Student: The binder covers an acidic surface of a predicted nucleotidyltransferase from Eubacteriales, where a helix runs beside strands bearing a small hydrophobic patch.

The target is: MKIDESISFLEGTTKTFIAEKIQYLISRIPDLEYIILFGSYARTEQTIKSDIDLMAITSCIPDRLLRGDLCSEFDEENIDLVFYDIETFRNSECLLVSQVKKEGIVLWKKK

The starting design, a 68-residue minibinder, is: NRRRNYRPGESDYEYRKRMRRERREKYEENGPAALAALLQALRNASDPRERRFIIRRIRQALRVMAAA

The two are predicted to dock like this:
Amino acid sequence: MKIDESISFLEGTTKTFIAEKIQYLISRIPDLEYIILFGSYARTEQTIKSDIDLMAITSCIPDRLLRGDLCSEFDEENIDLVFYDIETFRNSECLLVSQVKKEGIVLWKKK
Amino acid sequence: NRRRNYRPGESDYEYRKRMRRERREKYEENGPAALAALLQALRNASDPRERRFIIRRIRQALRVMAAA
Repeated sequence: MKIDESISFLEGTTKTFIAEKIQYLISRIPDLEYIILFGSYARTEQTIKSDIDLMAITSCIPDRLLRGDLCSEFDEENIDLVFYDIETFRNSECLLVSQVKKEGIVLWKKK
Repeated sequence: NRRRNYRPGESDYEYRKRMRRERREKYEENGPAALAALLQALRNASDPRERRFIIRRIRQALRVMAAA
């Protein structure tokens, strides 16, 4: 697992925090394929008040209850958690997906 | 229906960011009053899922108030 290498530019407690969240997502989401960091943290423009932005890309979108639980849990920690299935991510031209394709850092990849 | 609260063109991501920002502003402006309302809501909630949701809001309010 190479999470620490992908975010080596971040302060050590922040790296540990993100790594723990990644492991939690892996344990909770059975069809997880990628976890991508985006937003100010990925651009190295974060402040102490910045939200952490994570995208979970799955082969099959988790059910609404699981997505709601995870998003609520992560909201408490000031983490924005966004879900996409692989095909929607590939084919989307929306601003958010364009941003993630340009600046995103893959923190974890299945296989 | 979750979509009722969306602004035109607003994604789920943008909506949740806006809601979190508005909540933080409310806690900064009226923290003790917001906390009191959340505690009362928790007292009245019997559903475990609703109770967990309220507890998360309480923790969030306490963090904002402590940072002031």

How do they meet?

Tutor: The structures and every shift in binding are computed, not measured. On binder helix 1, Y13 rests on the target's F38, V82 and L96, while K17, R20, R23 and R24 form salt bridges among its D51, D53, D75 and D80. Binder helix 3 lays more arginines along the target helix, from D69 to E76.

Student: If the starting design, our current lead, acquires R16->M in helix 1, which way does binding move?

Tutor: Downward, the prediction says. R16 hydrogen-bonds to the backbone of target L81. Methionine's side chain cannot donate that bond, which may be why the mutant has no reliable placement.

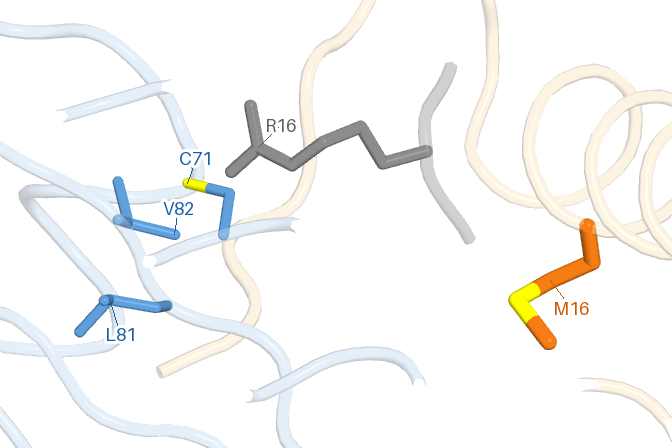
R16->M is overlaid on the earlier pose near target C71, L81 and V82, with the old side chain gray, the new one orange and target residues blue. These views use one predicted model apiece and draw its polar contacts as dashes; some don't hold up in repeat predictions, and the text doesn't count them.

Student: Is the mutant with A45->T in a loop and R56->H in helix 3 tighter or looser than the current lead?

Tutor: Looser, as modelled, with an uncertain pose. A45 has no steady target contact, but R56 hydrogen-bonds to target S72, pairs with E73 and lies against E76. Shorter, mostly neutral histidine probably cannot do all that, though the two edits aren't separated.

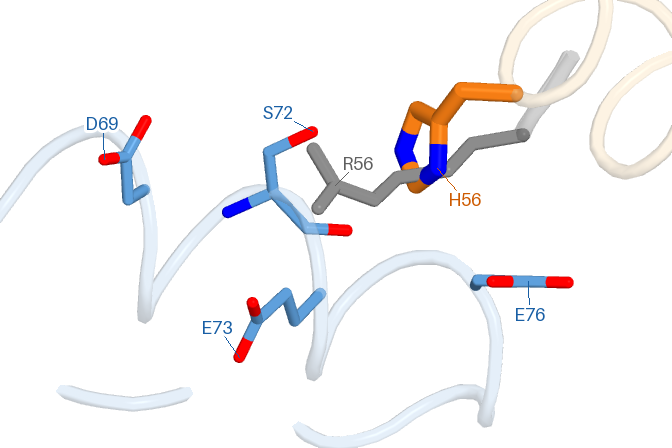
R56->H is overlaid on the earlier pose beside target D69, S72, E73 and E76.

Student: Does the helix 1 mutant with Y13->K and R24->K hold on more tightly?

Tutor: Seemingly not; its predicted grip loosens. Y13 covers the hydrophobic patch and hydrogen-bonds to target D53, while R24 engages target D51 and N78. The new contacts are unclear, but a charge on that patch could be costly, and lysine offers fewer hydrogen bonds than arginine.

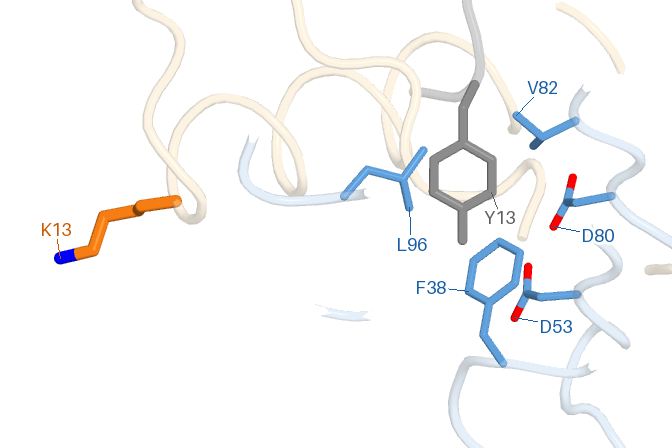
Y13->K is overlaid on the earlier pose among target F38, D53, D80, V82 and L96.

Student: Suppose the current lead takes R56->M alone. Where does binding go?

Tutor: Most likely down, and no dependable pose is predicted. Methionine is long but cannot replace the polar bonds to target S72 and E73, suggesting that packing alone is insufficient here.

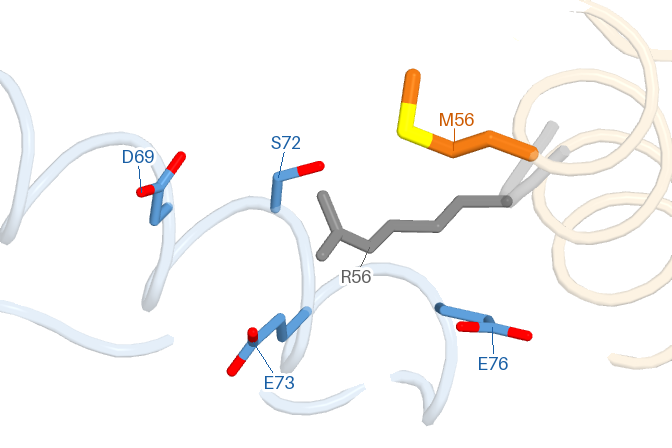
R56->M is overlaid on the earlier pose near target S72, E73 and E76.

Student: Do Y13->E and R16->E make a tighter or a looser binder?

Tutor: Looser, by prediction. The edits remove the ring on the hydrophobic patch and the donor to target L81. Where the mutant sits is unresolved, but its new carboxylates plausibly repel target D53 and D80.

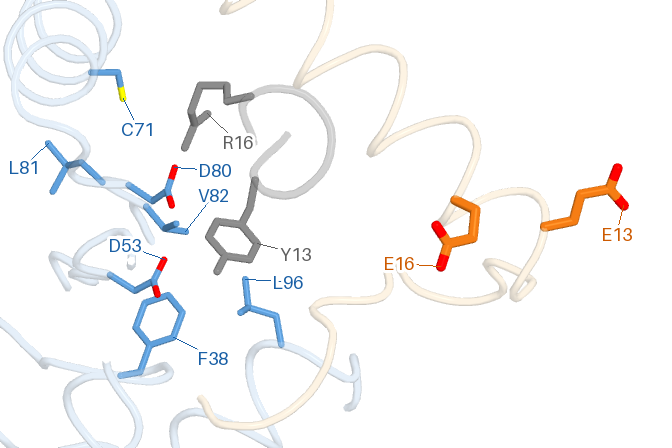
Y13->E and R16->E are overlaid on the earlier pose near target F38, D53, D80 and L81.

Student: Is the hold firmer with R49->E and R59->Y in helix 3?

Tutor: Apparently not; the computed hold weakens. R49 pairs with target D69, and R59 with target E76. Reversing one charge and removing the other presumably forfeits both salt bridges, though the modelled complex is too uncertain to show it.

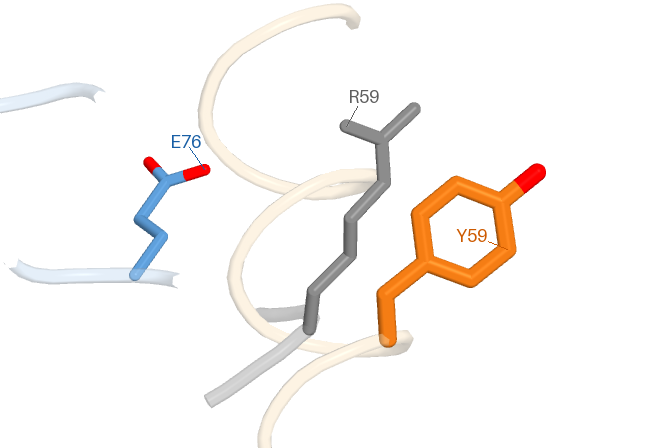
R59->Y is shown beside target E76.

Student: Which direction would binding take with Y13->I and R23->K in helix 1?

Tutor: Downward is the expectation, without a trustworthy pose. Isoleucine keeps position 13 hydrophobic, but it branches close to the backbone and may suit the helix or patch poorly. Alternatively, lysine may weaken the salt bridge R23 makes with target D75.

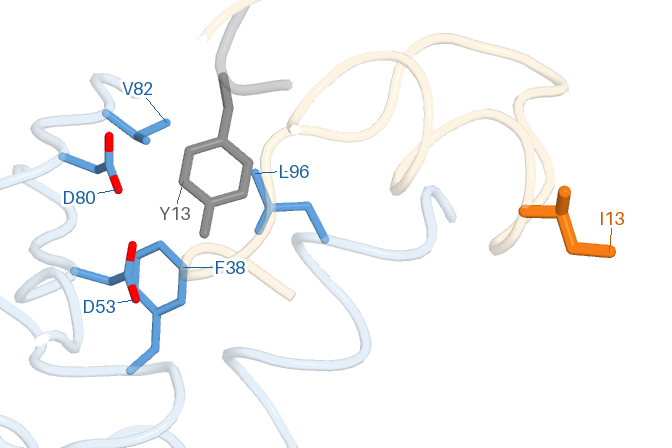
Y13->I is overlaid on the earlier pose against target F38, V82 and L96.

Student: Tighter or looser with E22->R in helix 1, plus R56->H?

Tutor: Looser in the prediction, with no settled placement. E22 has no steady target partner, and extra positive charge there apparently fails to make up for replacing the arginine that engages target S72 and E73.

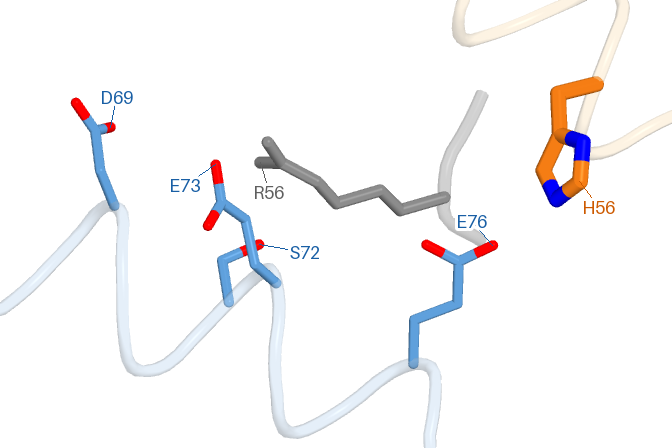
R56->H is overlaid on the earlier pose facing target S72, E73 and E76.

Student: Does R16->M with Q60->L, in helix 3, grip more tightly?

Tutor: Seemingly not; the modelled grip slackens. R16 and Q60 hydrogen-bond to the target backbone at L81 and D75 respectively, which neither new side chain can do. The pose is doubtful, and since R16->M fares worse alone, leucine's share is unknown.

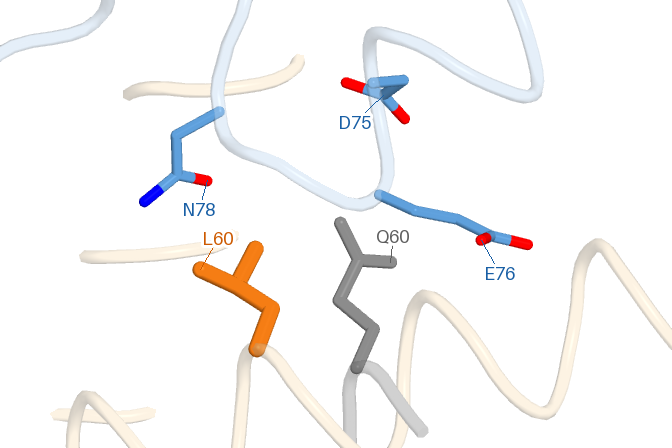
Q60->L is shown near target D75, E76 and N78.

Student: If the current lead gains R20->H in helix 1 and R57->G in helix 3, how does binding shift?

Tutor: It is predicted to fall. R20 bridges target D51, D75 and D80, and R57 also pairs with D75. No clear arrangement emerges, but histidine probably cannot span that acidic cluster, and glycine removes a charge while possibly destabilizing the helix.

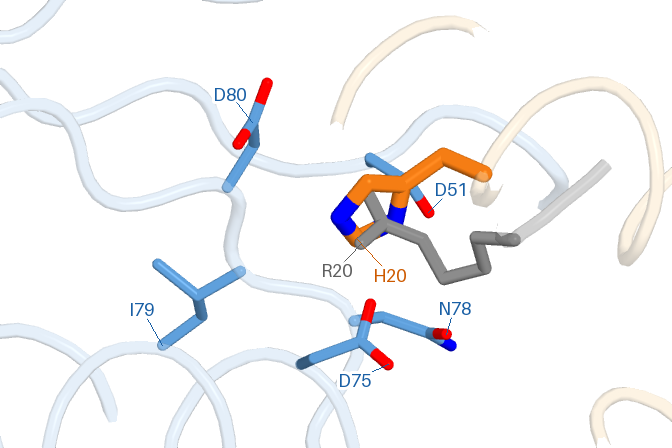
R20->H is shown among target D51, D75, N78 and D80.

Student: Is the mutant with R56->H and R59->K tighter or looser?

Tutor: Looser, as computed, with its contacts undetermined. Lysine could in principle keep R59's salt bridge to target E76, so suspicion falls on losing R56's bonds to target S72 and E73, although neither edit is isolated.

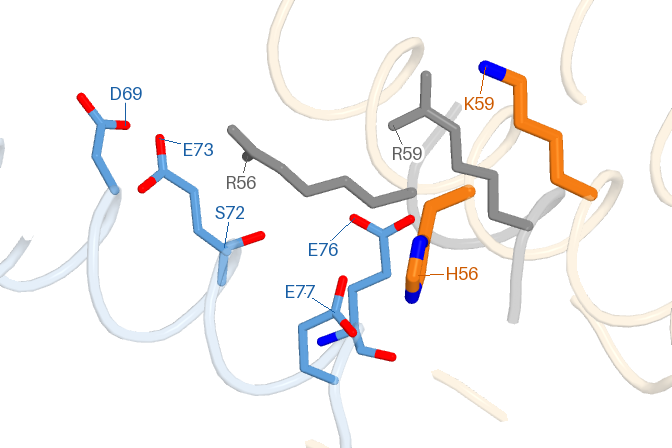
R56->H and R59->K are overlaid on the earlier pose along target S72, E73, E76 and E77.

Student: Do R24->E and R56->K strengthen the hold?

Tutor: It seems not; the predicted hold loosens and the placement is unreliable. Glutamate puts a negative charge where R24 pairs with target D51. That could be enough, so this says little about lysine at 56.

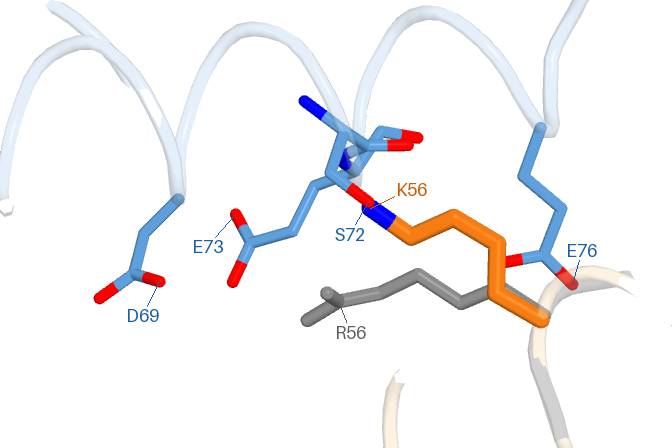
R56->K is overlaid on the earlier pose beside target D69, S72, E73 and E76.

Student: Where would Y13->L and K26->Q, both in helix 1, move binding?

Tutor: Upward, by prediction, and this mutant becomes the current lead. L13 keeps tyrosine's packing against target F38, D80, V82 and L96 but gives up D53, and binder Q60 loses its bond to the backbone of target D75. Neither residue at 26 makes steady contact. Hydrophobic fit seems to matter more than tyrosine's hydroxyl, and leucine suits helices better than isoleucine, though either edit may contribute.

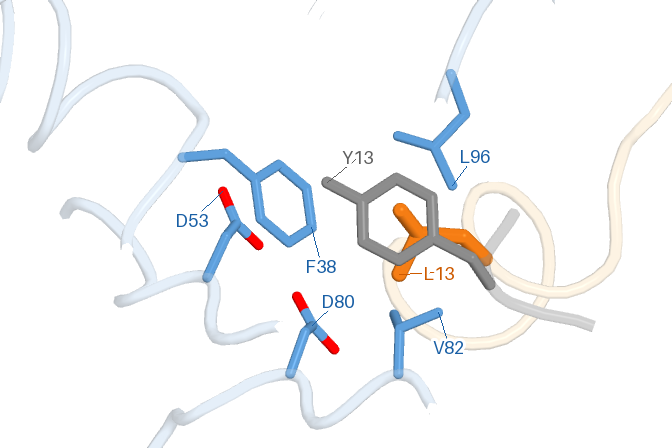
Y13->L is shown against target F38, D53, D80, V82 and L96.

Student: Relative to that lead, is M19->D in helix 1 tighter or looser?

Tutor: Tighter, as modelled, so it is carried forward. Neither residue touches the target steadily, and binder R24 loses its hydrogen bond to target N78. The contacts don't explain this gain.

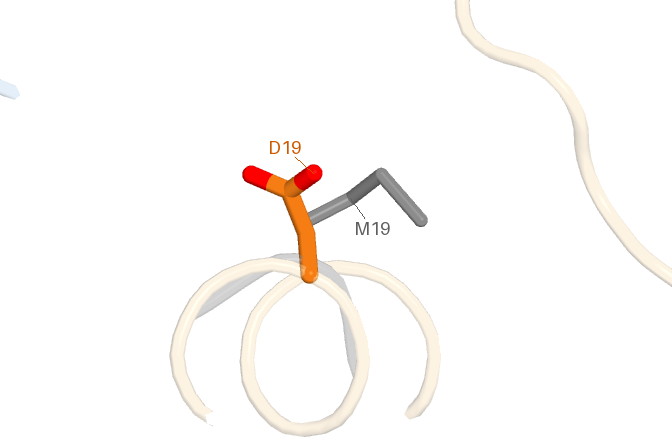
M19->D is shown with no target residue close enough to draw.

Student: Does the mutant with R56->K and R57->K hold on more tightly?

Tutor: Seemingly not; its predicted grip is far looser, with no credible pose. In the current lead, R57 only grazes target D75, whereas R56 engages S72, E73 and E76. Both charges survive, so arginine's reach and flat, multi-donor tip probably matter, more plausibly at 56.

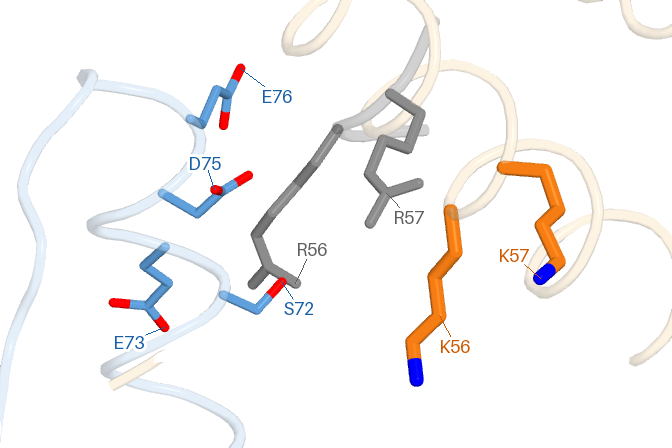
R56->K and R57->K are overlaid on the earlier pose near target S72, E73, D75 and E76.

Student: If the current lead acquires R52->L and Q60->Y in helix 3, which way does binding go?

Tutor: Upward, the prediction says, and both edits are kept. Position 52 just brushes target D69 before and after. Q60, which in the current lead again hydrogen-bonds to target D75, gives way to a tyrosine that lies against E76 and N78 and hydrogen-bonds to N78. Binder R24 gains bonds to target D51 and N78, and R56 gains one to the backbone of target D69, while the salt bridges from R49 to D69 and R56 to E73 disappear. The ring's broader contact may help, but the edits aren't tested separately.

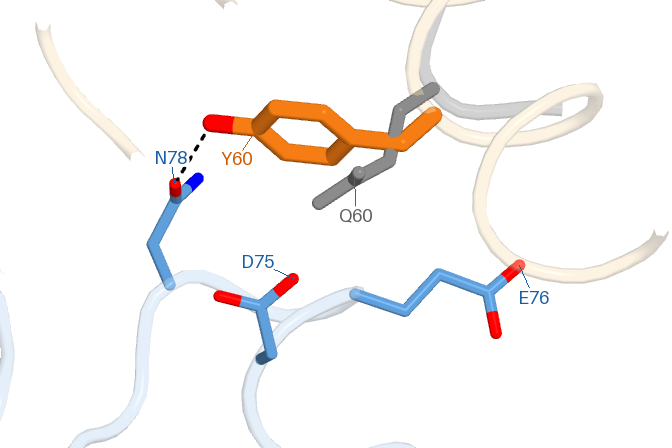
Q60->Y is shown beside target D75, E76 and N78.

Student: Which design is best overall?

Tutor: The one carrying Y13->L, M19->D, K26->Q, R52->L and Q60->Y. It is predicted to bind far better than the start, with a confidently modelled interface.

Its sequence is: NRRRNYRPGESDLEYRKRDRRERREQYEENGPAALAALLQALRNASDPRERLFIIRRIRYALRVMAAA

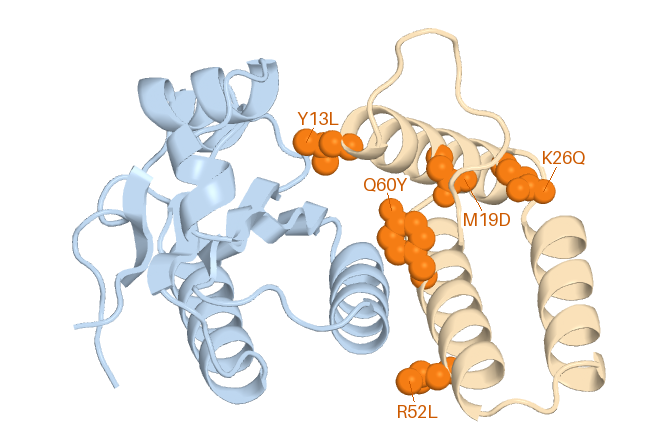
The final complex shows the target in pale blue and the binder in pale orange, with side chains that differ from the start as orange spheres.

Student: What does this target want from a binder?

Tutor: The predictions favor a hydrophobic anchor beside a spread of positive side chains. On binder helix 1, that means leucine at 13 against target F38, V82 and L96, arginine at 16 for the backbone of L81, and K17, R20, R23 and R24 facing the target's aspartates. On helix 3, they favor arginine at 56 against target D69 and S72, tyrosine at 60 against N78, and R59 and R63 around E76.

Single edits support the arginines at 16 and 56; the other interface choices rest on paired edits or contacts alone. The predictions discourage charge at 13, methionine at 16 or 56, and acidic replacements for the arginines that bridge to the target. Even lysine appears a poor substitute when it replaces R56 and R57 together, so side-chain shape seems to count alongside charge.